# Substitutions in a nanobody against a carrier domain-containing protein

The target is a carrier domain-containing protein.

Target sequence: MTSKSARFEEILTIIQNIIADMTGNEIEDVDPQYNLEDDLGITEIDFKRILKTINSYFNIELNHKEISEEIETVTELTILVQDESELG

Starting nanobody (numbered sequentially along the chain): QVQLQESGGGLVQAGGSLRLSCAASGSISSITFTTWYRQAPGKQREWVATMRSTGSIYYASSVEGRFTLSRDNAKNTVYLQMNSLKPEDTAVYYCNLLIGGTRYWGQGTQVTVSS

This is the structural model for those sequences.
């Protein structure tokens, strides 16, 4: 049985890999508490590409316009992804 | 403008319990994210728990099963119930609220768990 927190950590790792690949960072350099723009330098264009990859991987439809003002950190993005993947 | 007041910290023996409060005052619109963080001396800030306005609640694996996040909308107050406390839970705990697209931080409240 996978706990909610175990699933969270699983999703977090996947998101860290996507971000690391897109930004040229190592996965351990993508700190869960980092701000996507301020700490990781993720631009609006980068964020749209990251969301496209996430949506494809998890079979969900997160929309950049809807979430850009709601989340700032890797952890917060992870929470949104888990919520959407579990709500169907 | 919104102000956050954290309270409920203190010194407690291992195995004990504390309830932290984060009370918001001022022009409170919708609260979309409620997050508790903690930071121990010499360590990076650690995410503890988050509640979304949709009712979803997430916990760090280190606290899941021991900590419970809840909210009293009438009082604009968020609670973190901490049970079965361990010395490694010792830290300054911060609440963070996302209200109307703006992120607000509390001043922090010290929790010290002695063995």
């Amino acid at each position: 049985m996978t706990s909610k927190s175990a699933r969270f950590e699983e999703i977090l790792t996947i998101i860290q890999n996507i971000i690391a690949d897109m930004t040229g960072n190592e996965i351990e350099d993508v700190d869960p508490q980092y701000n996507l723009e301020d700490d990781l330098g993720i631009t609006e264009i980068d964020f749209k590409r990251i969301l496209k990859t996430i949506n494809s991987y998890f079979n969900i439809e997160l929309n950049h316009k809807e979430i850009s003002e709601e989340i700032e950190t890797v952890t917060e993005l992870t929470i949104l992804v888990q919520d959407e993947s579990e709500l169907g | 403008q919104v102000q956050l007041q954290e309270s409920g910290g203190g010194l407690v023996q291992a195995g004990g319990s504390l309830r932290l409060s984060c009370a918001a005052s001022g022009s409170i619109s919708s609260i979309t994210f409620t997050t508790w963080y903690r930071q121990a001396p010499g360590k990076q800030r650690e995410w503890v728990a988050t509640m979304r306005s949709t009712g979803s609640i997430y916990y760090a694996s280190s606290v899941e099963g021991r900590f419970t996040l809840s909210r009293d909308n009438a009082k604009n107050t968020v609670y973190l119930q901490m049970n079965s406390l361990k010395p490694e839970d010792t830290a300054v705990y911060y609440c963070n609220l996302l209200i109307g697209g703006t992120r607000y931080w509390g001043q922090g409240t010290q929790v010290t768990v002695s063995s």

All structures and effects on binding come from computer models, and none has been tested by experiment.

## Trial 1: L98E

L98E puts an acidic side chain in place of the binder's Leu98, a CDR3 residue that packs against target Glu70. With L98E in place, the binder is predicted to bind about as well as the starting design, which remains the baseline.

Glu98 only grazes target Glu69 and Glu70, while binder Phe33 gains contact with target Glu76 and framework Arg45 forms a hydrogen bond with target Gln33. These gains may offset the lost packing and the unfavorable meeting of like charges.

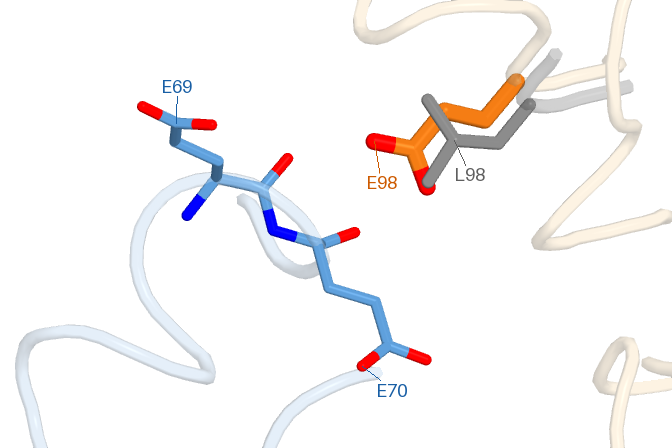
L98E beside target Glu69 and Glu70, with the old side chain in gray, the new one in orange and target residues in blue. Each close-up shows one of several predicted models, with close polar atoms joined by dashes; the text follows the consensus of the predictions, so the two can differ.

## Trial 2: T50N and R103L

T50N changes a CDR2 threonine that rests on target Ile79. R103L changes a CDR3 arginine that lies against target Glu72 and forms salt bridges with it and Glu76. Relative to the baseline, the pair makes the nanobody a far poorer predicted binder, and both are discarded.

The model finds no reliable binding arrangement. Leucine cannot pair with the glutamates, and asparagine is a more polar partner for Ile79, so either could be responsible.

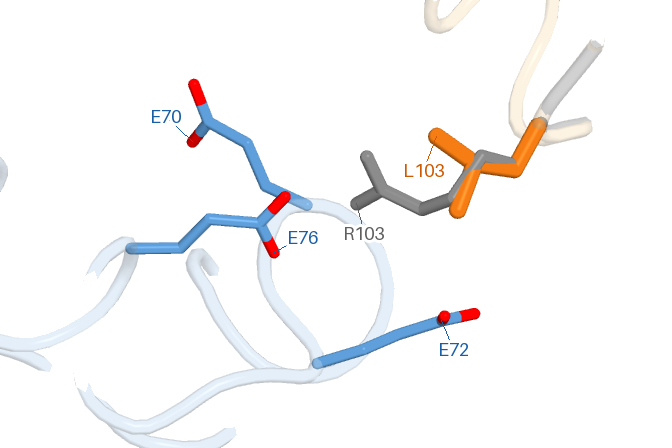
R103L, laid onto the baseline pose, with target Glu70, Glu72 and Glu76.

## Trial 3: I57V

I57V shortens a CDR2 residue whose backbone forms a hydrogen bond with target Lys4. Its predicted effect is to leave binding about as it was, and the baseline stands.

Val57 keeps that bond, which probably depends little on the side chain. Elsewhere, binder Glu64 gains a hydrogen bond to the backbone of target Ser5, and binder Phe33 loses contact with target Glu70.

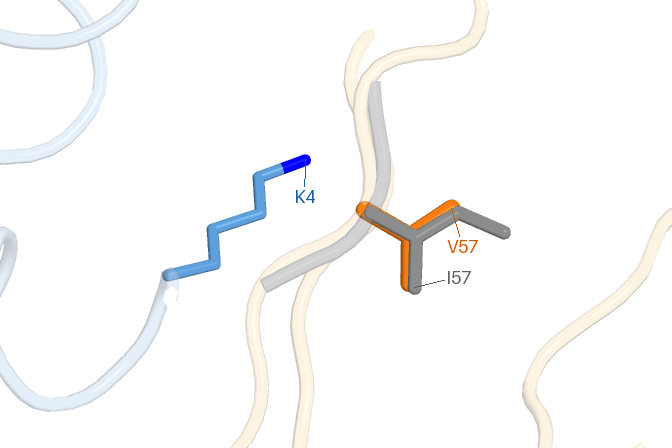
I57V beside target Lys4.

## Trial 4: S56Y

S56Y places an aromatic ring at the binder's Ser56, a CDR2 residue hydrogen-bonded to target Asp83. Upon this substitution, the complex is predicted to form far less readily, so Ser56 stays.

The variant has no dependable modeled position on the target. Tyrosine also carries a hydroxyl, but much farther from the backbone, and its ring may be too large for the site.

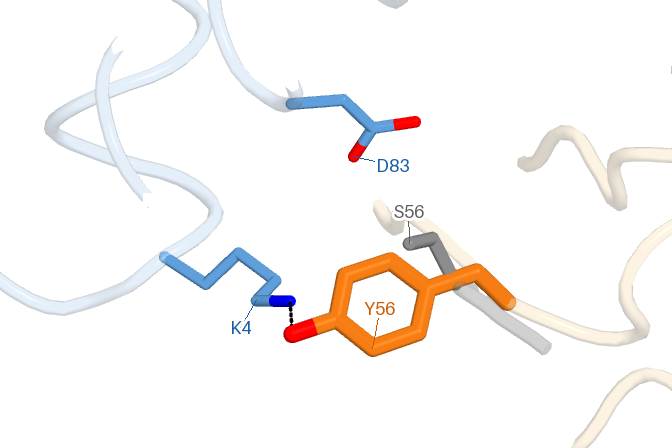
S56Y with target Lys4 and Asp83.

## Trial 5: S56K

S56K replaces the same serine, and its hydrogen bond to target Asp83, with a long, positively charged side chain. The variant is predicted to bind far more loosely than the baseline and is set aside.

Again the model cannot place the binder with confidence, although lysine could in principle pair with Asp83. The two results together suggest that position 56 needs a small residue.

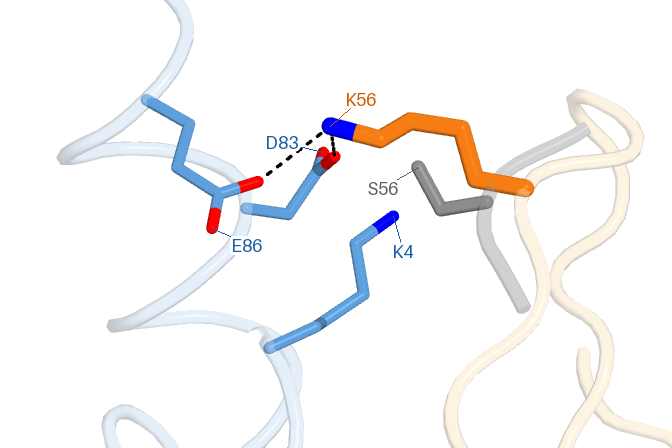
S56K with target Lys4, Asp83 and Glu86.

## Trial 6: F33M

F33M changes the CDR1 phenylalanine that packs against target Glu70, Ile71 and Leu80. With F33M in place, the binder is expected to bind better, and this design becomes the baseline.

Met33 lies against target Glu70 and Glu76. Binder Trp47 gains contact with target Ile79, and binder Arg103 adds a hydrogen bond to the Glu70 backbone, while binder Arg52 loses contact with Leu80. Methionine is hydrophobic but more flexible than a ring, which may let the surrounding residues settle more closely onto the target.

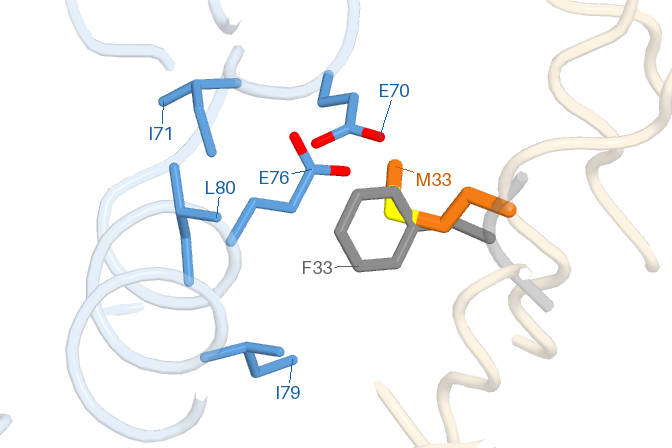
F33M with target Glu70, Ile71, Glu76, Ile79 and Leu80.

## Trial 7: R52T and R103Y

R52T changes a CDR2 arginine that forms salt bridges with target Glu70 and Asp83 and touches Ile79. R103Y changes the arginine that engages target Glu72, Glu76 and the Glu70 backbone. Relative to the baseline, the pair yields a far poorer predicted binder and is not kept.

No convincing complex emerges. Removing both positive charges from a face that meets an acidic surface is a likely cause, but this trial cannot apportion the loss.

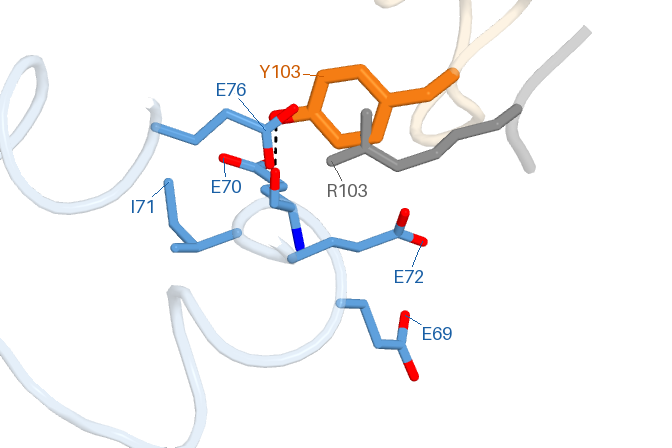
R103Y with target Glu69, Glu70, Ile71, Glu72 and Glu76.

## Trial 8: I57P and G100R

I57P alters the CDR2 residue whose backbone bonds to target Lys4, and G100R alters a CDR3 glycine with no steady hold on the target. Their joint effect is a large boost in predicted binding, and both enter the baseline.

Pro57 keeps the backbone bond, and Arg100 makes no lasting contact. Binder Ser56 switches its hydrogen bond from target Asp83 to Lys4, binder Glu64 gains one to target Thr2, and binder Trp47 shifts its packing from target Ile79 to Gln33. Proline may stiffen CDR2, and arginine may add long-range attraction to the acidic target, but neither can be credited alone.

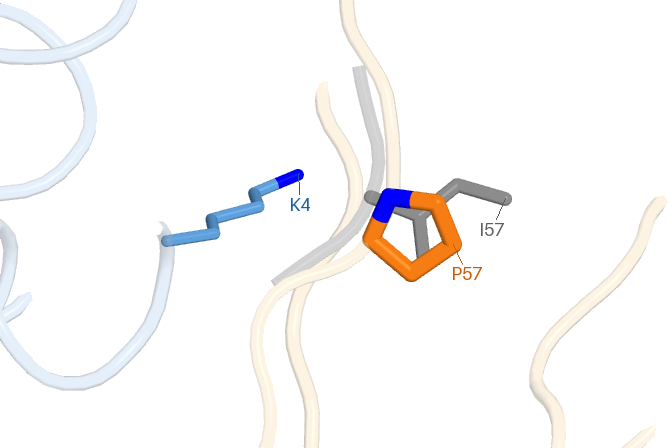
I57P beside target Lys4.

## Trial 9: R52S

R52S shortens the binder's Arg52, which in the current baseline pairs with target Glu70 and Asp83 and rests on Ile79 and Leu80. Upon R52S, the complex is predicted to form less readily, and the baseline is unchanged.

Ser52 and nearby binder Thr54 both form hydrogen bonds with Asp83. However, binder Ser56 and Pro57 lose their bonds to target Lys4, and Arg103 loses its bond to the Glu70 backbone. In this background, the new bonds apparently do not make up for these losses and for the arginine's salt bridges and packing.

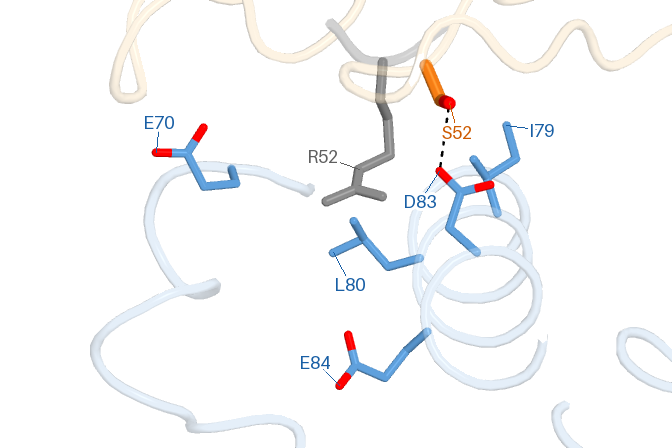
R52S with target Glu70, Ile79, Leu80, Asp83 and Glu84.

## Trial 10: R103Y

R103Y, this time alone, replaces the arginine that forms salt bridges with target Glu72 and Glu76 and a hydrogen bond with the Glu70 backbone. The variant is predicted to be a far looser binder than the baseline, so Arg103 is retained.

The model gives no trustworthy pose. Changing this residue alone is enough to disrupt the modeled complex, probably because a neutral ring cannot replace a positive charge between the glutamates. The same loss could account for trials 2 and 7.

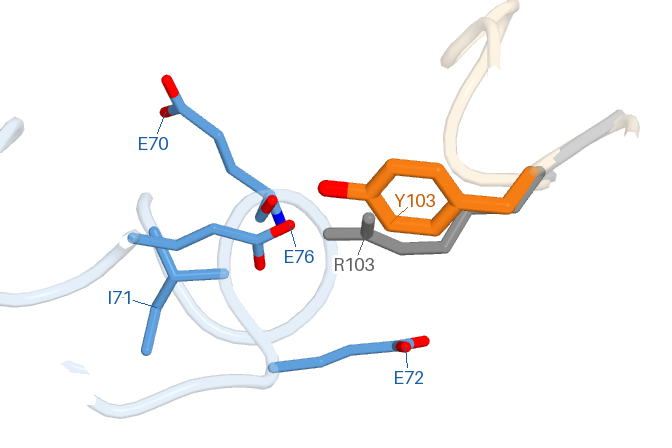
R103Y, laid onto the baseline pose, with target Glu70, Ile71, Glu72 and Glu76.

## Trial 11: R52S and I99H

R52S again replaces the arginine that touches target Glu70, Ile79, Leu80 and Asp83. It comes with I99H, at a CDR3 isoleucine that has no steady target contact. With both in place, the binder is predicted to bind better, and the pair joins the baseline.

Ser52 and Thr54 bond to Asp83 as in trial 9. Binder Met33 gains packing on target Ile79, and binder Leu98 on target Glu69. Binder Ser56 loses its bond to Lys4, and Arg103 keeps its salt bridges but loses its other contacts.

Since R52S alone lowers predicted binding, I99H makes the difference in this background. His99 has no lasting contact of its own, so it may act indirectly through the shape of CDR3.

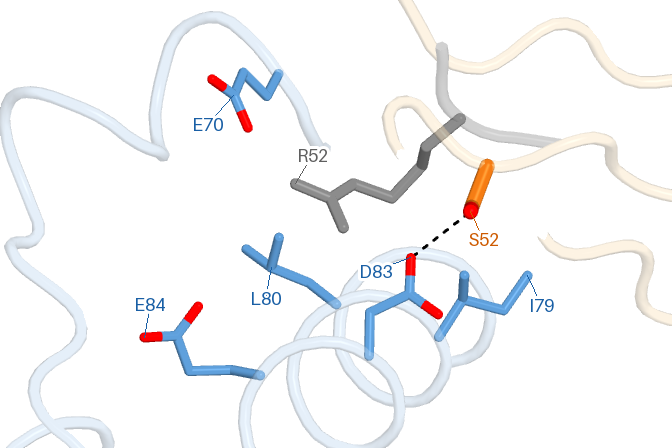
R52S with target Glu70, Ile79, Leu80, Asp83 and Glu84.

## Trial 12: T54S and R100K

T54S trims a methyl group from the CDR2 threonine bonded to target Asp83. R100K changes a CDR3 arginine that now just brushes target Glu69. Relative to the baseline, the pair gives a roughly equivalent predicted binder and is not adopted.

Ser54 keeps the hydrogen bond, and Lys100 stays at the fringe of Glu69. The hydroxyl and the positive charge are both preserved, which probably explains the tolerance.

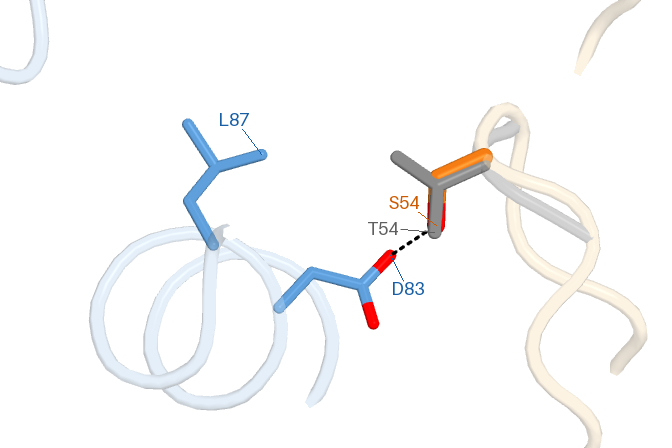
T54S with target Asp83 and Leu87.

## Trial 13: L98Y and R103P

L98Y enlarges the binder leucine that now packs along target Glu69, Glu70, Ile71 and Glu72. R103P replaces the arginine paired with target Glu72 and Glu76. Their combined effect is to reduce predicted binding sharply, and neither is carried forward.

The binder has no reliable modeled placement. Proline removes the charge at position 103 and may distort CDR3, so the result says little about Tyr98 itself.

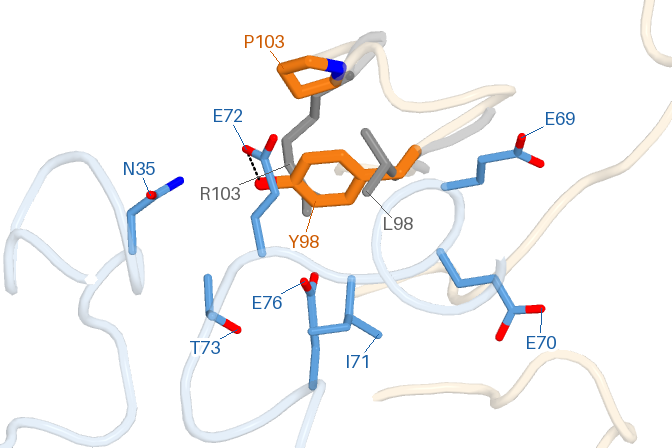
L98Y and R103P with target Asn35, Glu69 through Thr73, and Glu76.

## Trial 14: Y58F and R100H

Y58F removes the hydroxyl from a CDR2 tyrosine that packs against target Lys4, Phe8, Ile79, Gln82 and Asp83 and forms a hydrogen bond with Asp83. R100H changes the arginine at the edge of target Glu69. Upon these substitutions, the complex is expected to form far less readily, and the baseline stands.

Phe58 keeps most of the packing but loses the Asp83 bond and the Phe8 contact, while His100 only skims Glu69. Binder Ser56 regains a bond to Asp83, and binder Glu64 loses its bond to target Thr2. The missing hydroxyl is a plausible cause, though the reduced positive charge at position 100 may also contribute.

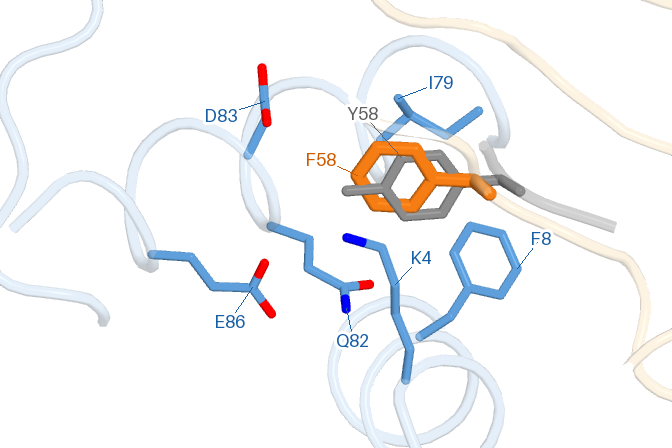
Y58F with target Lys4, Phe8, Ile79, Gln82, Asp83 and Glu86.

## Trial 15: Y58W and G101K

Y58W puts a larger ring in place of the tyrosine that contacts target Lys4, Phe8, Ile79, Gln82 and Asp83. G101K adds a side chain to a CDR3 glycine lying lightly against target Glu69 and Glu72. The variant is predicted to bind far more loosely than the baseline and is dropped.

The model does not settle on a credible complex. Tryptophan lacks the hydroxyl and may not fit the site, while lysine may restrict a loop that relies on glycine's flexibility. The two effects cannot be separated.

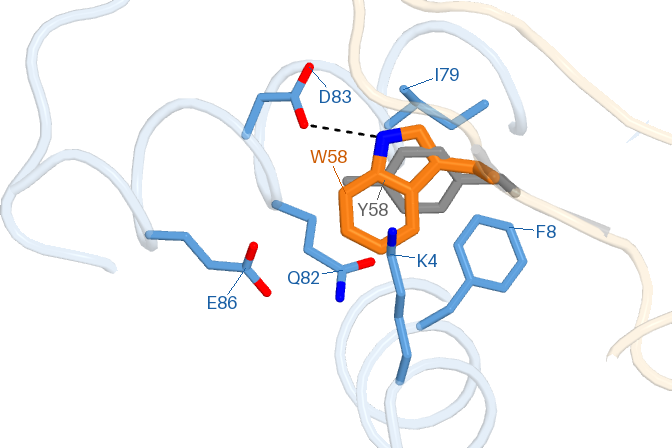
Y58W with target Lys4, Phe8, Ile79, Gln82, Asp83 and Glu86.

## Trial 16: T35P and R103W

T35P changes a threonine at the end of CDR1 that makes only slight contact with target Glu76. R103W replaces the salt-bridge partner of target Glu72 and Glu76. With both in place, the binder is predicted to bind far worse, so neither is kept.

The modeled pose is unreliable, as with every other replacement of Arg103. The lost charge may suffice, although Pro35 could also disturb the strand in which it sits.

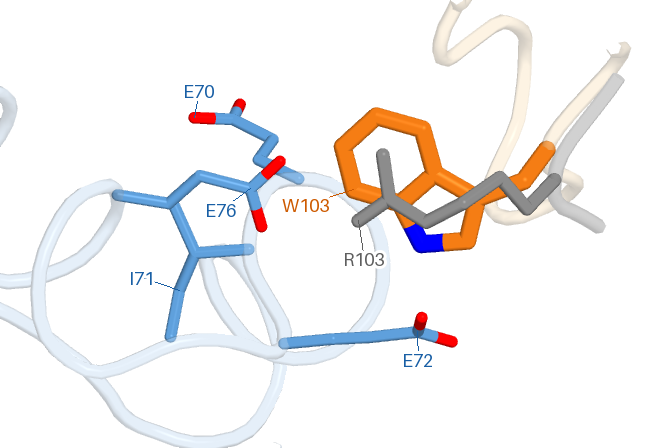
R103W, laid onto the baseline pose, with target Glu70, Ile71, Glu72 and Glu76.

## Trial 17: Y58L

Y58L removes both the ring and the hydroxyl with which binder Tyr58 packs on target Lys4, Phe8, Ile79, Gln82 and Asp83 and bonds to Asp83. Relative to the baseline, Y58L makes the nanobody a far poorer predicted binder, and Tyr58 stays.

No well-defined complex is found. This single substitution suggests that hydrophobicity is not enough here, and that the site favors tyrosine's combination of a flat ring and a terminal hydroxyl.

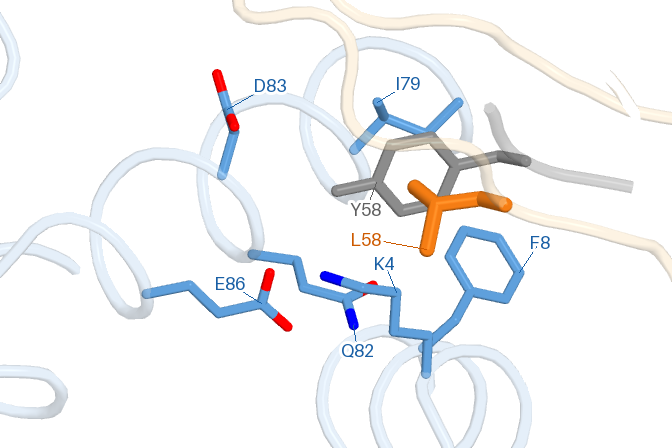
Y58L with target Lys4, Phe8, Ile79, Gln82, Asp83 and Glu86.

## The best design and what the target favors

The best design is the baseline from trial 11, which carries F33M, R52S, I57P, I99H and G100R. Its interface is modeled with confidence, and it is predicted to bind far better than the starting nanobody.

Final sequence: QVQLQESGGGLVQAGGSLRLSCAASGSISSITMTTWYRQAPGKQREWVATMSSTGSPYYASSVEGRFTLSRDNAKNTVYLQMNSLKPEDTAVYYCNLLHRGTRYWGQGTQVTVSS

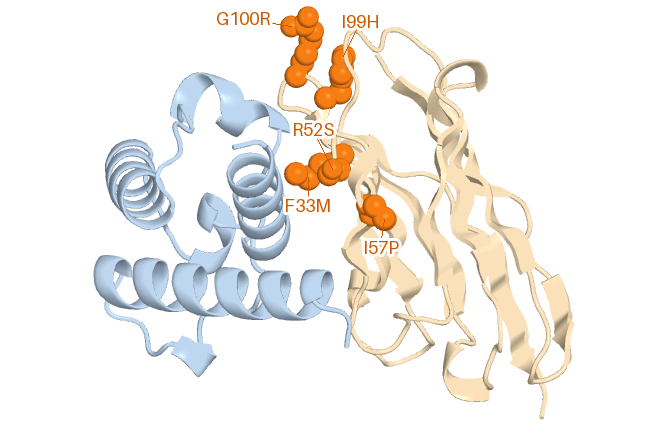
The final complex, with the target in pale blue, the binder in pale orange and the side chains that differ from the start as orange spheres.

The predictions favor a binder that covers the target's hydrophobic patch and meets the surrounding acidic residues with a positive charge and short hydrogen-bond donors. Binder Arg103 supplies the charge for target Glu72 and Glu76. Binder Tyr58 packs among target Lys4, Phe8, Ile79 and Gln82 and bonds to Asp83, which also accepts hydrogen bonds from the small hydroxyl residues at binder positions 52 and 54.

At binder position 33, flexible methionine is favored over phenylalanine, and it finally covers target Ile71, Glu76, Ile79 and Leu80. Binder Thr50 rests on Ile79, and Leu98 lies along the target stretch from Glu69 to Glu72. In the framework, Trp47 packs on target Phe8, Gln33 and Thr75, Arg45 and Trp47 make backbone-mediated hydrogen bonds with Gln33, and Glu64 bonds to target Thr2 and Ser5.

The predictions also favor keeping Pro57 with Arg100, and Ser52 with His99, since these gains appear as pairs. They argue against an uncharged residue at position 103, any of the tested replacements for Tyr58, a large side chain at position 56, and shortening Arg52 to serine on its own.